A nanobody against a Pantoea fimbrial protein

The surface covered by the binder, on a fimbrial protein from Pantoea, consisted mainly of strands and their neighboring loops. The strands presented acidic side chains and a small hydrophobic patch, while the loops added polar and basic groups. All structures and effects described here were computed, and none was confirmed by experiment.

Target sequence: MNLLEFVSKAGVFCILLSSASAMAFESQITVNAEIDPDYGMLTAQGTPLPQSIDMTYIPSVGLKTWEQDVTFYTNINNTNMVLSLKDDAVITDPSSLNSINLNVSVNGQTITKSGTTFNWAKVFPKGIGRGATLPMTISQDTSKSPVSNIKSAGKYSGTVTLVITKGTSPSTPT

Starting nanobody: DVQLQASGGGSVQAGGSLRLSCVASQNISDFVSMGWYRQVPGSQRERVALINPETTSYAGSVEGRFTISRDNAKNSIYLQMNNLKPEDSAVYYCRAYFYGGYWGQGTQVTVSS

Predicted starting complex, target first:
Amino acid sequence: MNLLEFVSKAGVFCILLSSASAMAFESQITVNAEIDPDYGMLTAQGTPLPQSIDMTYIPSVGLKTWEQDVTFYTNINNTNMVLSLKDDAVITDPSSLNSINLNVSVNGQTITKSGTTFNWAKVFPKGIGRGATLPMTISQDTSKSPVSNIKSAGKYSGTVTLVITKGTSPSTPT
Amino acid sequence: DVQLQASGGGSVQAGGSLRLSCVASQNISDFVSMGWYRQVPGSQRERVALINPETTSYAGSVEGRFTISRDNAKNSIYLQMNNLKPEDSAVYYCRAYFYGGYWGQGTQVTVSS
Repeated sequence: MNLLEFVSKAGVFCILLSSASAMAFESQITVNAEIDPDYGMLTAQGTPLPQSIDMTYIPSVGLKTWEQDVTFYTNINNTNMVLSLKDDAVITDPSSLNSINLNVSVNGQTITKSGTTFNWAKVFPKGIGRGATLPMTISQDTSKSPVSNIKSAGKYSGTVTLVITKGTSPSTPT
Repeated sequence: DVQLQASGGGSVQAGGSLRLSCVASQNISDFVSMGWYRQVPGSQRERVALINPETTSYAGSVEGRFTISRDNAKNSIYLQMNNLKPEDSAVYYCRAYFYGGYWGQGTQVTVSS
């Protein structure tokens, strides 16, 4: 009686083990911002950007682009805004040491360590205070990390740190 | 405040072409940028193309097949869609970025195999 119950429970356990499949693709990107005290950045809804995001892997397509509308704020007049990355945007699976390069973009302009200047009159058309709402994306950099090179399994993580600094003043007032 | 009217959707066989139009209620030169988005039921809207005076950009899945353009005189942007595939079937929306973000009404694109 008890031996048959044990065999039955062992059979169920073996079925459960066979249903425990291989690890899927997972990603976790930490998003940080280092912002000059004269600037602000919030979502279009007025909330802080999420500190952690994930990018879904779609076989043969690659990572699904993450997009967030952001609004910039300034306390300084007639000064271009510079956006840069603190480090290259990369996620890595520490088990395999495989890496995927990411592309960060604001208003369709790629953000790199060297920095991208945003014209004051375009971003802050009404002057000091709340500026324009612009699309921000984080996507797979397929030139450096082609879809064909992506392993289908792993736990990828990394940090994207945006830096906002003062640029030059425009040559003409706006 | 800002009104956007999208048109030009329809049904087409795979390999075909469509041209979408979006007319704004004000000068589009006032906007920081404009773009086209699409949505498949059960999914979030995804950006297809973005245009501003400095650049154009495209989603990887449409690059080389779709072209965004702007006509300031007509207060319009366009999306020329060539070599259409069944996976391009979606509701397409135009969007303008200004002081806020503004959406047009959707236009359905259906691509049959």

Residues are numbered sequentially along each chain, not by an antibody convention. At the start, binder Arg47 and Arg95 formed salt bridges with target Glu67 and Asp69, binder Tyr97 lay against target Leu134 and Pro135, and binder Ser33 and Asn52 hydrogen-bonded to target Asn107. Each trial modified the best design so far, called the baseline.

Trial 1. Ser57Thr replaced a CDR2 serine that only grazed target Gly108. The replacement seemed favorable to predicted binding and was kept. Threonine rested against Gly108, probably because its extra methyl group could reach the backbone that a glycine leaves exposed.

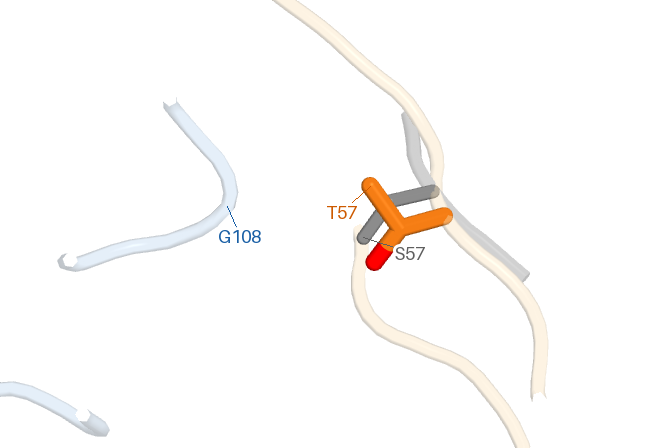
Ser57Thr beside target Gly108, with the old side chain gray, the new one orange and the target blue. The close-ups each come from a single predicted structure, whose polar contacts are dashed; the description keeps to bonds found in a majority of the models.

Trial 2. Val32Ser replaced a CDR1 valine that lay against target Leu134. Here, modelled binding got far worse, and valine stayed. Serine merely brushed target Asn107, while binder Tyr37 lost contact with target Glu67 and binder Leu50 with Asn107. Removing a hydrophobic contact apparently loosened other parts of the interface.

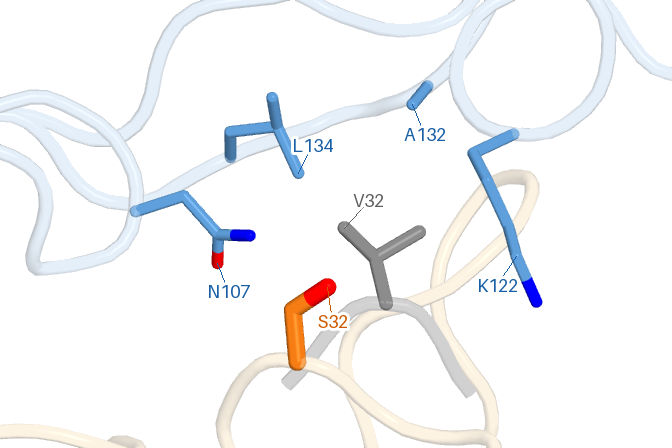
Val32Ser with target Asn107, Lys122, Ala132 and Leu134.

Trial 3. Gly101Leu added a side chain in CDR3, where glycine had scarcely reached target Thr133. Compared with the baseline, it produced much looser predicted binding and was dropped. Leucine met target Ala44 and Thr133, but binder Tyr37 no longer rested on target Glu67. Its bulk may have disturbed the seating of the binder.

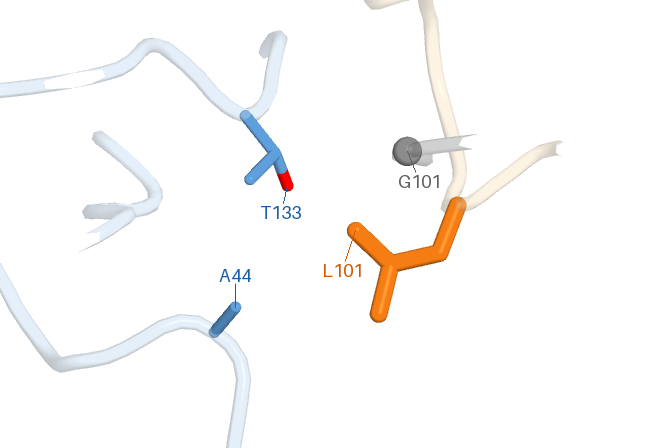
Gly101Leu with target Ala44 and Thr133.

Trial 4. Asn52Leu removed a CDR2 amide that hydrogen-bonded to the backbone of target Asn107. The replacement appeared strongly unfavorable to computed binding and was discarded. The binder could not be placed reliably, so no new contacts could be assigned. Leucine is close to asparagine in size, which suggested that the lost polarity mattered.

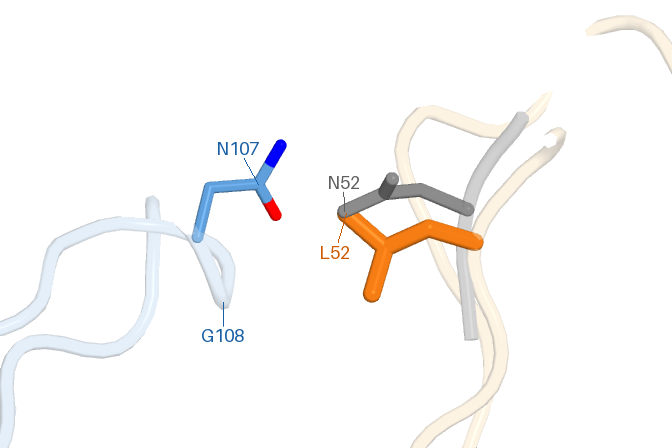
Asn52Leu with target Asn107 and Gly108.

Trial 5. Gly100Asp replaced a CDR3 glycine in marginal contact with target Thr133. Predicted binding got better, and the design became the baseline. Aspartate formed a salt bridge with target Arg130, and binder Tyr99 gained a main-chain hydrogen bond with Thr133. At target Glu67, binder Arg47 gained a backbone hydrogen bond while binder Tyr37 lost contact. Engaging Arg130 and settling the CDR3 backbone may both have helped.

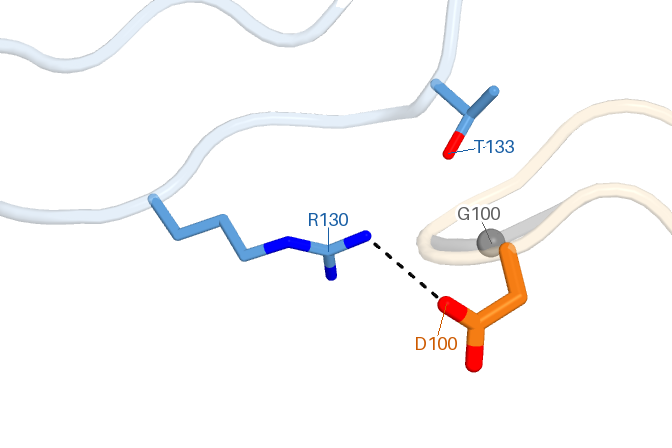
Gly100Asp with target Arg130 and Thr133.

Trial 6. Gly101Ala added a methyl group to the CDR3 glycine that still skimmed target Thr133. Relative to the baseline, it produced tighter modelled binding and was carried forward. Alanine fitted against Thr133 without costing contacts elsewhere. Together with the leucine result, this suggested room for only a small side chain.

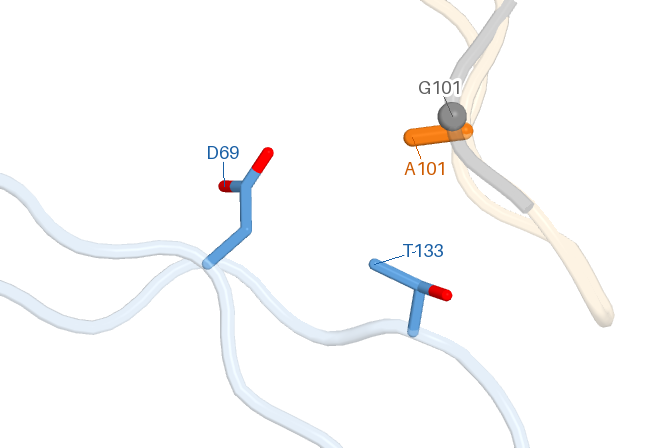
Gly101Ala with target Asp69 and Thr133.

Trial 7. Arg95Gly removed the CDR3 side chain that formed a salt bridge with target Asp69. This seemed highly unfavorable to predicted binding, and arginine was retained. Glycine found no stable partner. Binder Tyr99 traded its packing against target Arg130 and Gly131 for contacts with Pro125 and Lys126, and binder Ala101 left target Thr133. The salt bridge probably helped to position the whole loop.

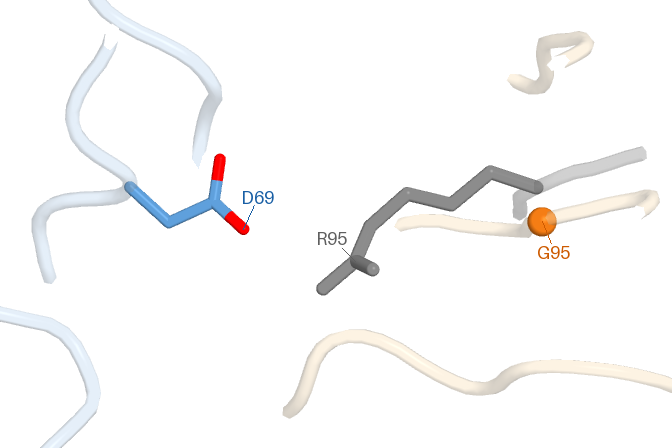
Arg95Gly with target Asp69.

Trial 8. Ser29Ala altered a CDR1 residue whose backbone hydrogen-bonded to target Lys122. Computed binding stayed about where it was, and the baseline was unchanged. Alanine made only glancing contact with Lys122, so the original bond apparently contributed little.

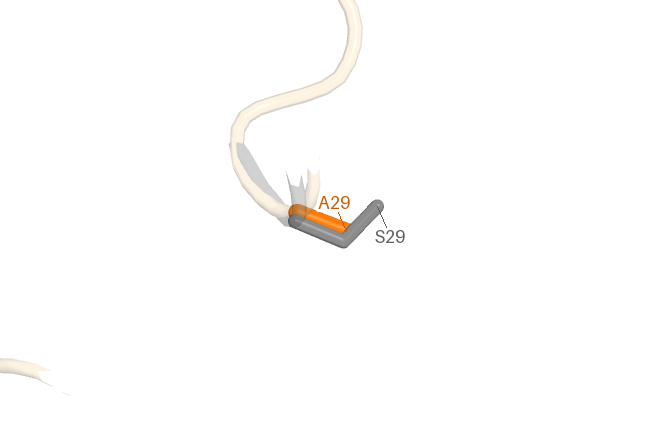
Ser29Ala, with no target residue near enough to be drawn.

Trial 9. Ser33Gly removed a CDR1 side chain that hydrogen-bonded to target Asn107. It produced looser predicted binding than the baseline and was set aside. Glycine hardly reached Asn107, binder Tyr97 lost its hold on target Asp69, and binder Arg47 lost its backbone bond to target Glu67. New hydrogen bonds from binder Val32 to Asn107 and binder Tyr37 to Glu67 apparently did not compensate.

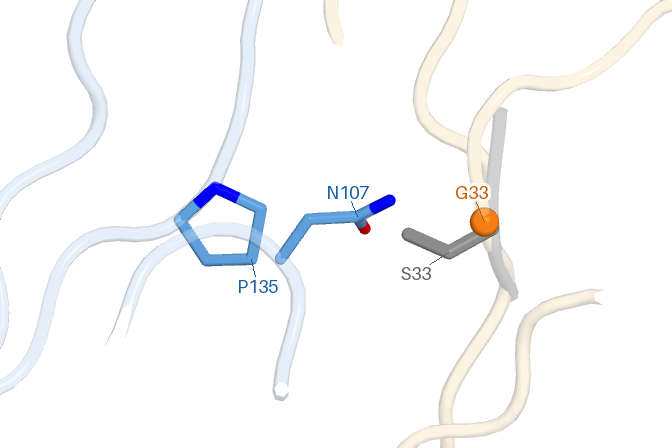
Ser33Gly with target Asn107 and Pro135.

Trial 10. Thr55Gly and Thr57Asn together replaced two CDR2 threonines that rested on target Gly108. The pair appeared unfavorable to modelled binding, and neither was kept. Asn57 stayed against Gly108 and hydrogen-bonded to its backbone, whereas Gly55 had no lasting contact. The lost packing may have outweighed the new bond, but the two effects could not be separated.

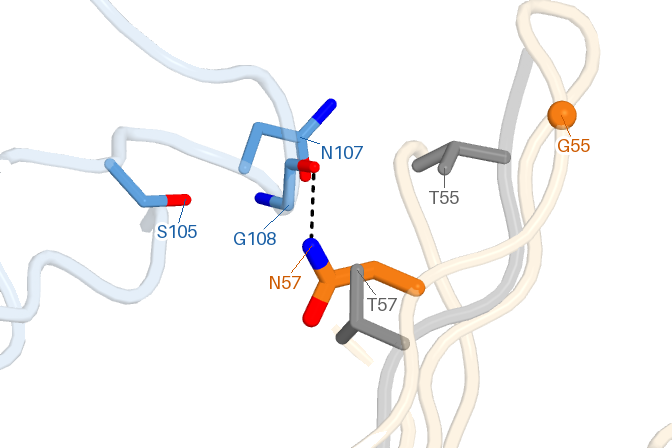
Thr55Gly and Thr57Asn with target Ser105, Asn107 and Gly108.

Trial 11. Glu54Trp replaced a CDR2 glutamate that lightly touched target Gln109. With this replacement, predicted binding got much worse, and glutamate remained. Tryptophan lay against target Lys122, and the contacts alone did not explain the decline. Its bulk, or the loss of negative charge near that lysine, may have been responsible.

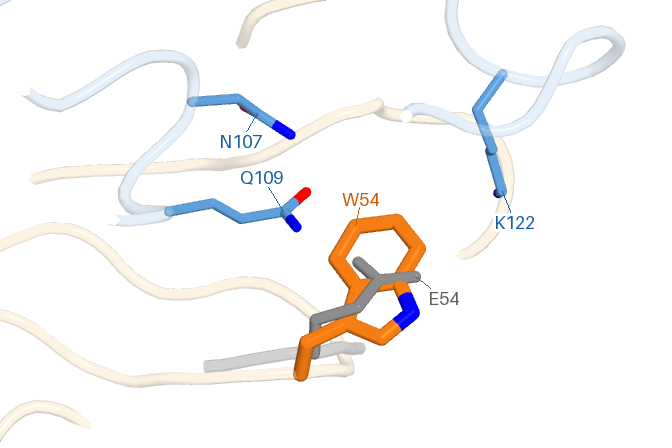
Glu54Trp with target Asn107, Gln109 and Lys122.

Trial 12. Phe31Trp in CDR1 was combined with Asn52Gln in CDR2. The phenylalanine had only brushed target Lys122, and the asparagine had bonded to the backbone of target Asn107. Together they produced tighter computed binding, and both entered the baseline. In a shifted pose, Trp31 lay against target Asn107, Lys122, Val123 and Leu134 and made a backbone hydrogen bond to Asn107, while Gln52 rested on Asn107 and Gly108. Binder Ser33 reached target Pro135, and binder Arg47 exchanged its backbone bond to target Glu67 for packing and a salt bridge. Binder Val32 and Leu50 lost their respective contacts with Leu134 and Asn107. The broad indole plausibly covered more nonpolar surface while glutamine preserved a polar amide, although neither replacement was tested alone.

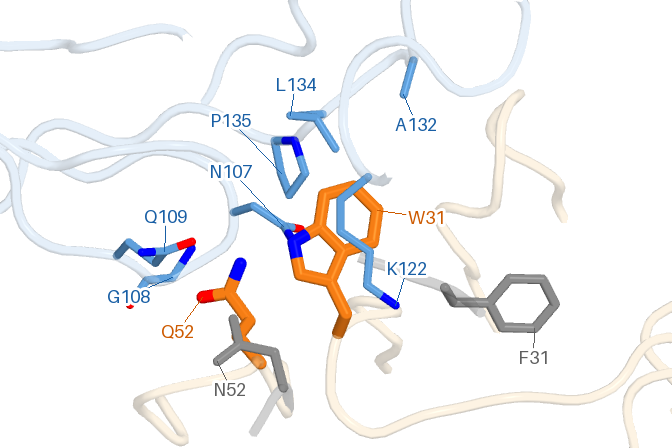
Phe31Trp and Asn52Gln, with the old binder laid onto the new pose, among target residues including Asn107, Gly108, Lys122 and Leu134.

Trial 13. Tyr97Met replaced a CDR3 tyrosine that hydrogen-bonded to target Asp69 and lay across Asp69, Leu134 and Pro135. It seemed markedly unfavorable to predicted binding and was rejected. Methionine touched the same residues and also target Thr133, but the hydrogen bond was gone. A flexible chain apparently could not stand in for a rigid ring bearing a hydroxyl.

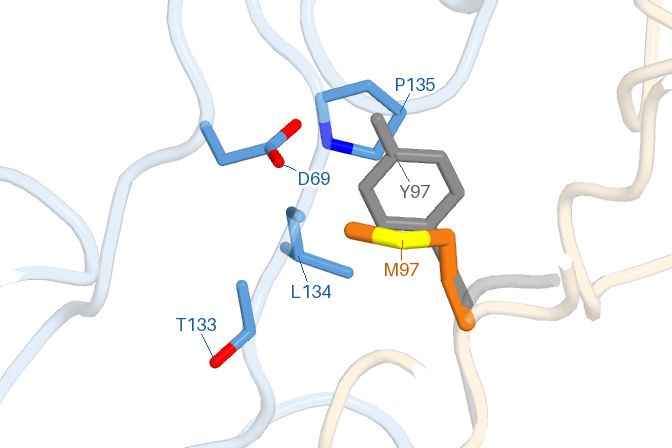
Tyr97Met with target Asp69, Thr133, Leu134 and Pro135.

Trial 14. Thr55Gln lengthened a CDR2 side chain that sat against target Gly108. Modelled binding remained roughly where it was, so threonine stayed. Glutamine preserved that contact and added a hydrogen bond to target Ser105, whose benefit may have been offset by the cost of ordering a longer side chain.

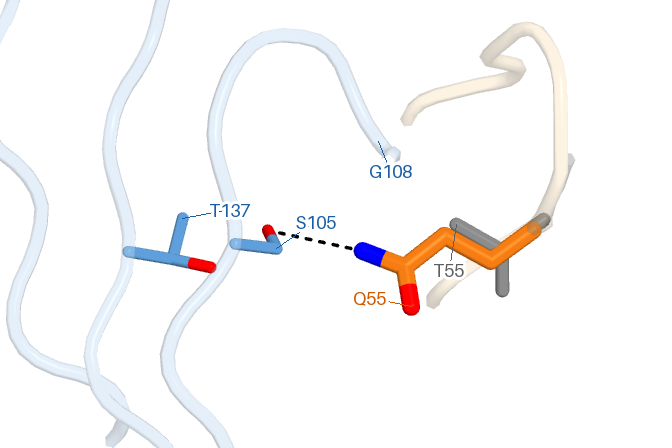
Thr55Gln with target Ser105, Gly108 and Thr137.

Trial 15. Asp100Trp replaced the CDR3 aspartate paired with target Arg130. It produced predicted binding about equivalent to that of the baseline, which kept aspartate. Tryptophan lay against Arg130, binder Tyr99 lost packing and a hydrogen bond there, and binder Tyr97 gained contact with target Thr133. Aromatic rings associate well with arginine, which may have made up for the lost salt bridge.

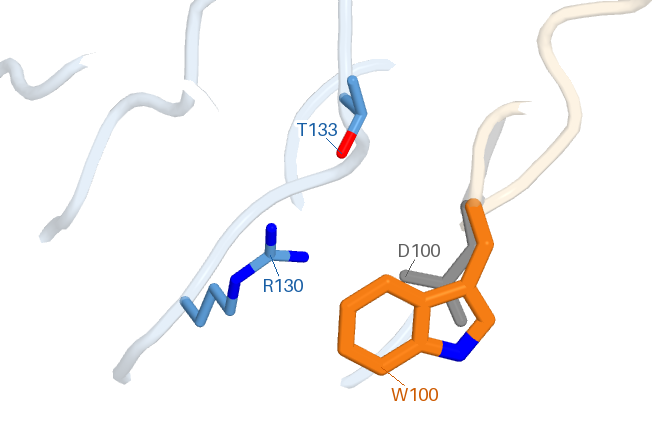
Asp100Trp with target Arg130 and Thr133.

Trial 16. Arg95Asp reversed the charge of the CDR3 residue that paired with target Asp69. It appeared severely unfavorable to computed binding and was not adopted. No dependable pose emerged. Repulsion between the acids was possible, but the glycine result suggested that losing the arginine was damaging in itself.

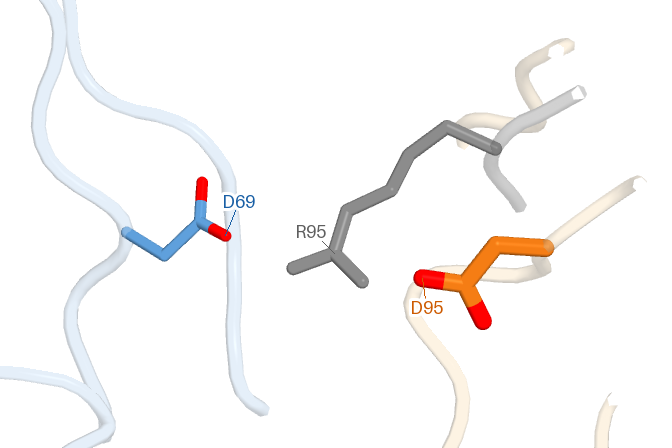
Arg95Asp with target Asp69.

The best design was the baseline reached in trial 12, carrying Phe31Trp, Asn52Gln, Ser57Thr, Gly100Asp and Gly101Ala. Its predicted binding was far better than that of the starting nanobody, and its interface was modelled with confidence.

Final nanobody: DVQLQASGGGSVQAGGSLRLSCVASQNISDWVSMGWYRQVPGSQRERVALIQPETTTYAGSVEGRFTISRDNAKNSIYLQMNNLKPEDSAVYYCRAYFYDAYWGQGTQVTVSS

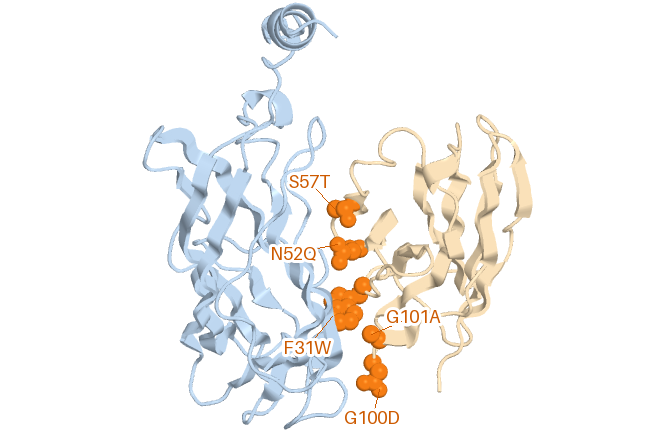
The whole final complex, with the target pale blue, the binder pale orange and the side chains that differ from the start as orange spheres.

The predictions favored a binder anchored on the target's strands through CDR3, with Arg95 paired to target Asp69 and Tyr97 spanning that acid and the Leu134 and Pro135 patch. Binder Tyr99 followed the target's surface between Pro125 and Thr133, and framework Tyr37 and Arg47 met target Glu67, although these three were never varied. Binder position 100 was served by a side chain that engaged target Arg130, whether acidic or aromatic, and position 101 by a small one such as alanine.

Around target Asn107 and Gly108, the predictions favored binder Trp31 together with Gln52, serine at 33, threonine at 57, and threonine or glutamine at 55. They argued against removing or reversing the charge at 95, and against methionine at 97, leucine at 52 or 101, serine in place of Val32, glycine at 33 and tryptophan at 54. An added contact did not by itself ensure better predicted binding.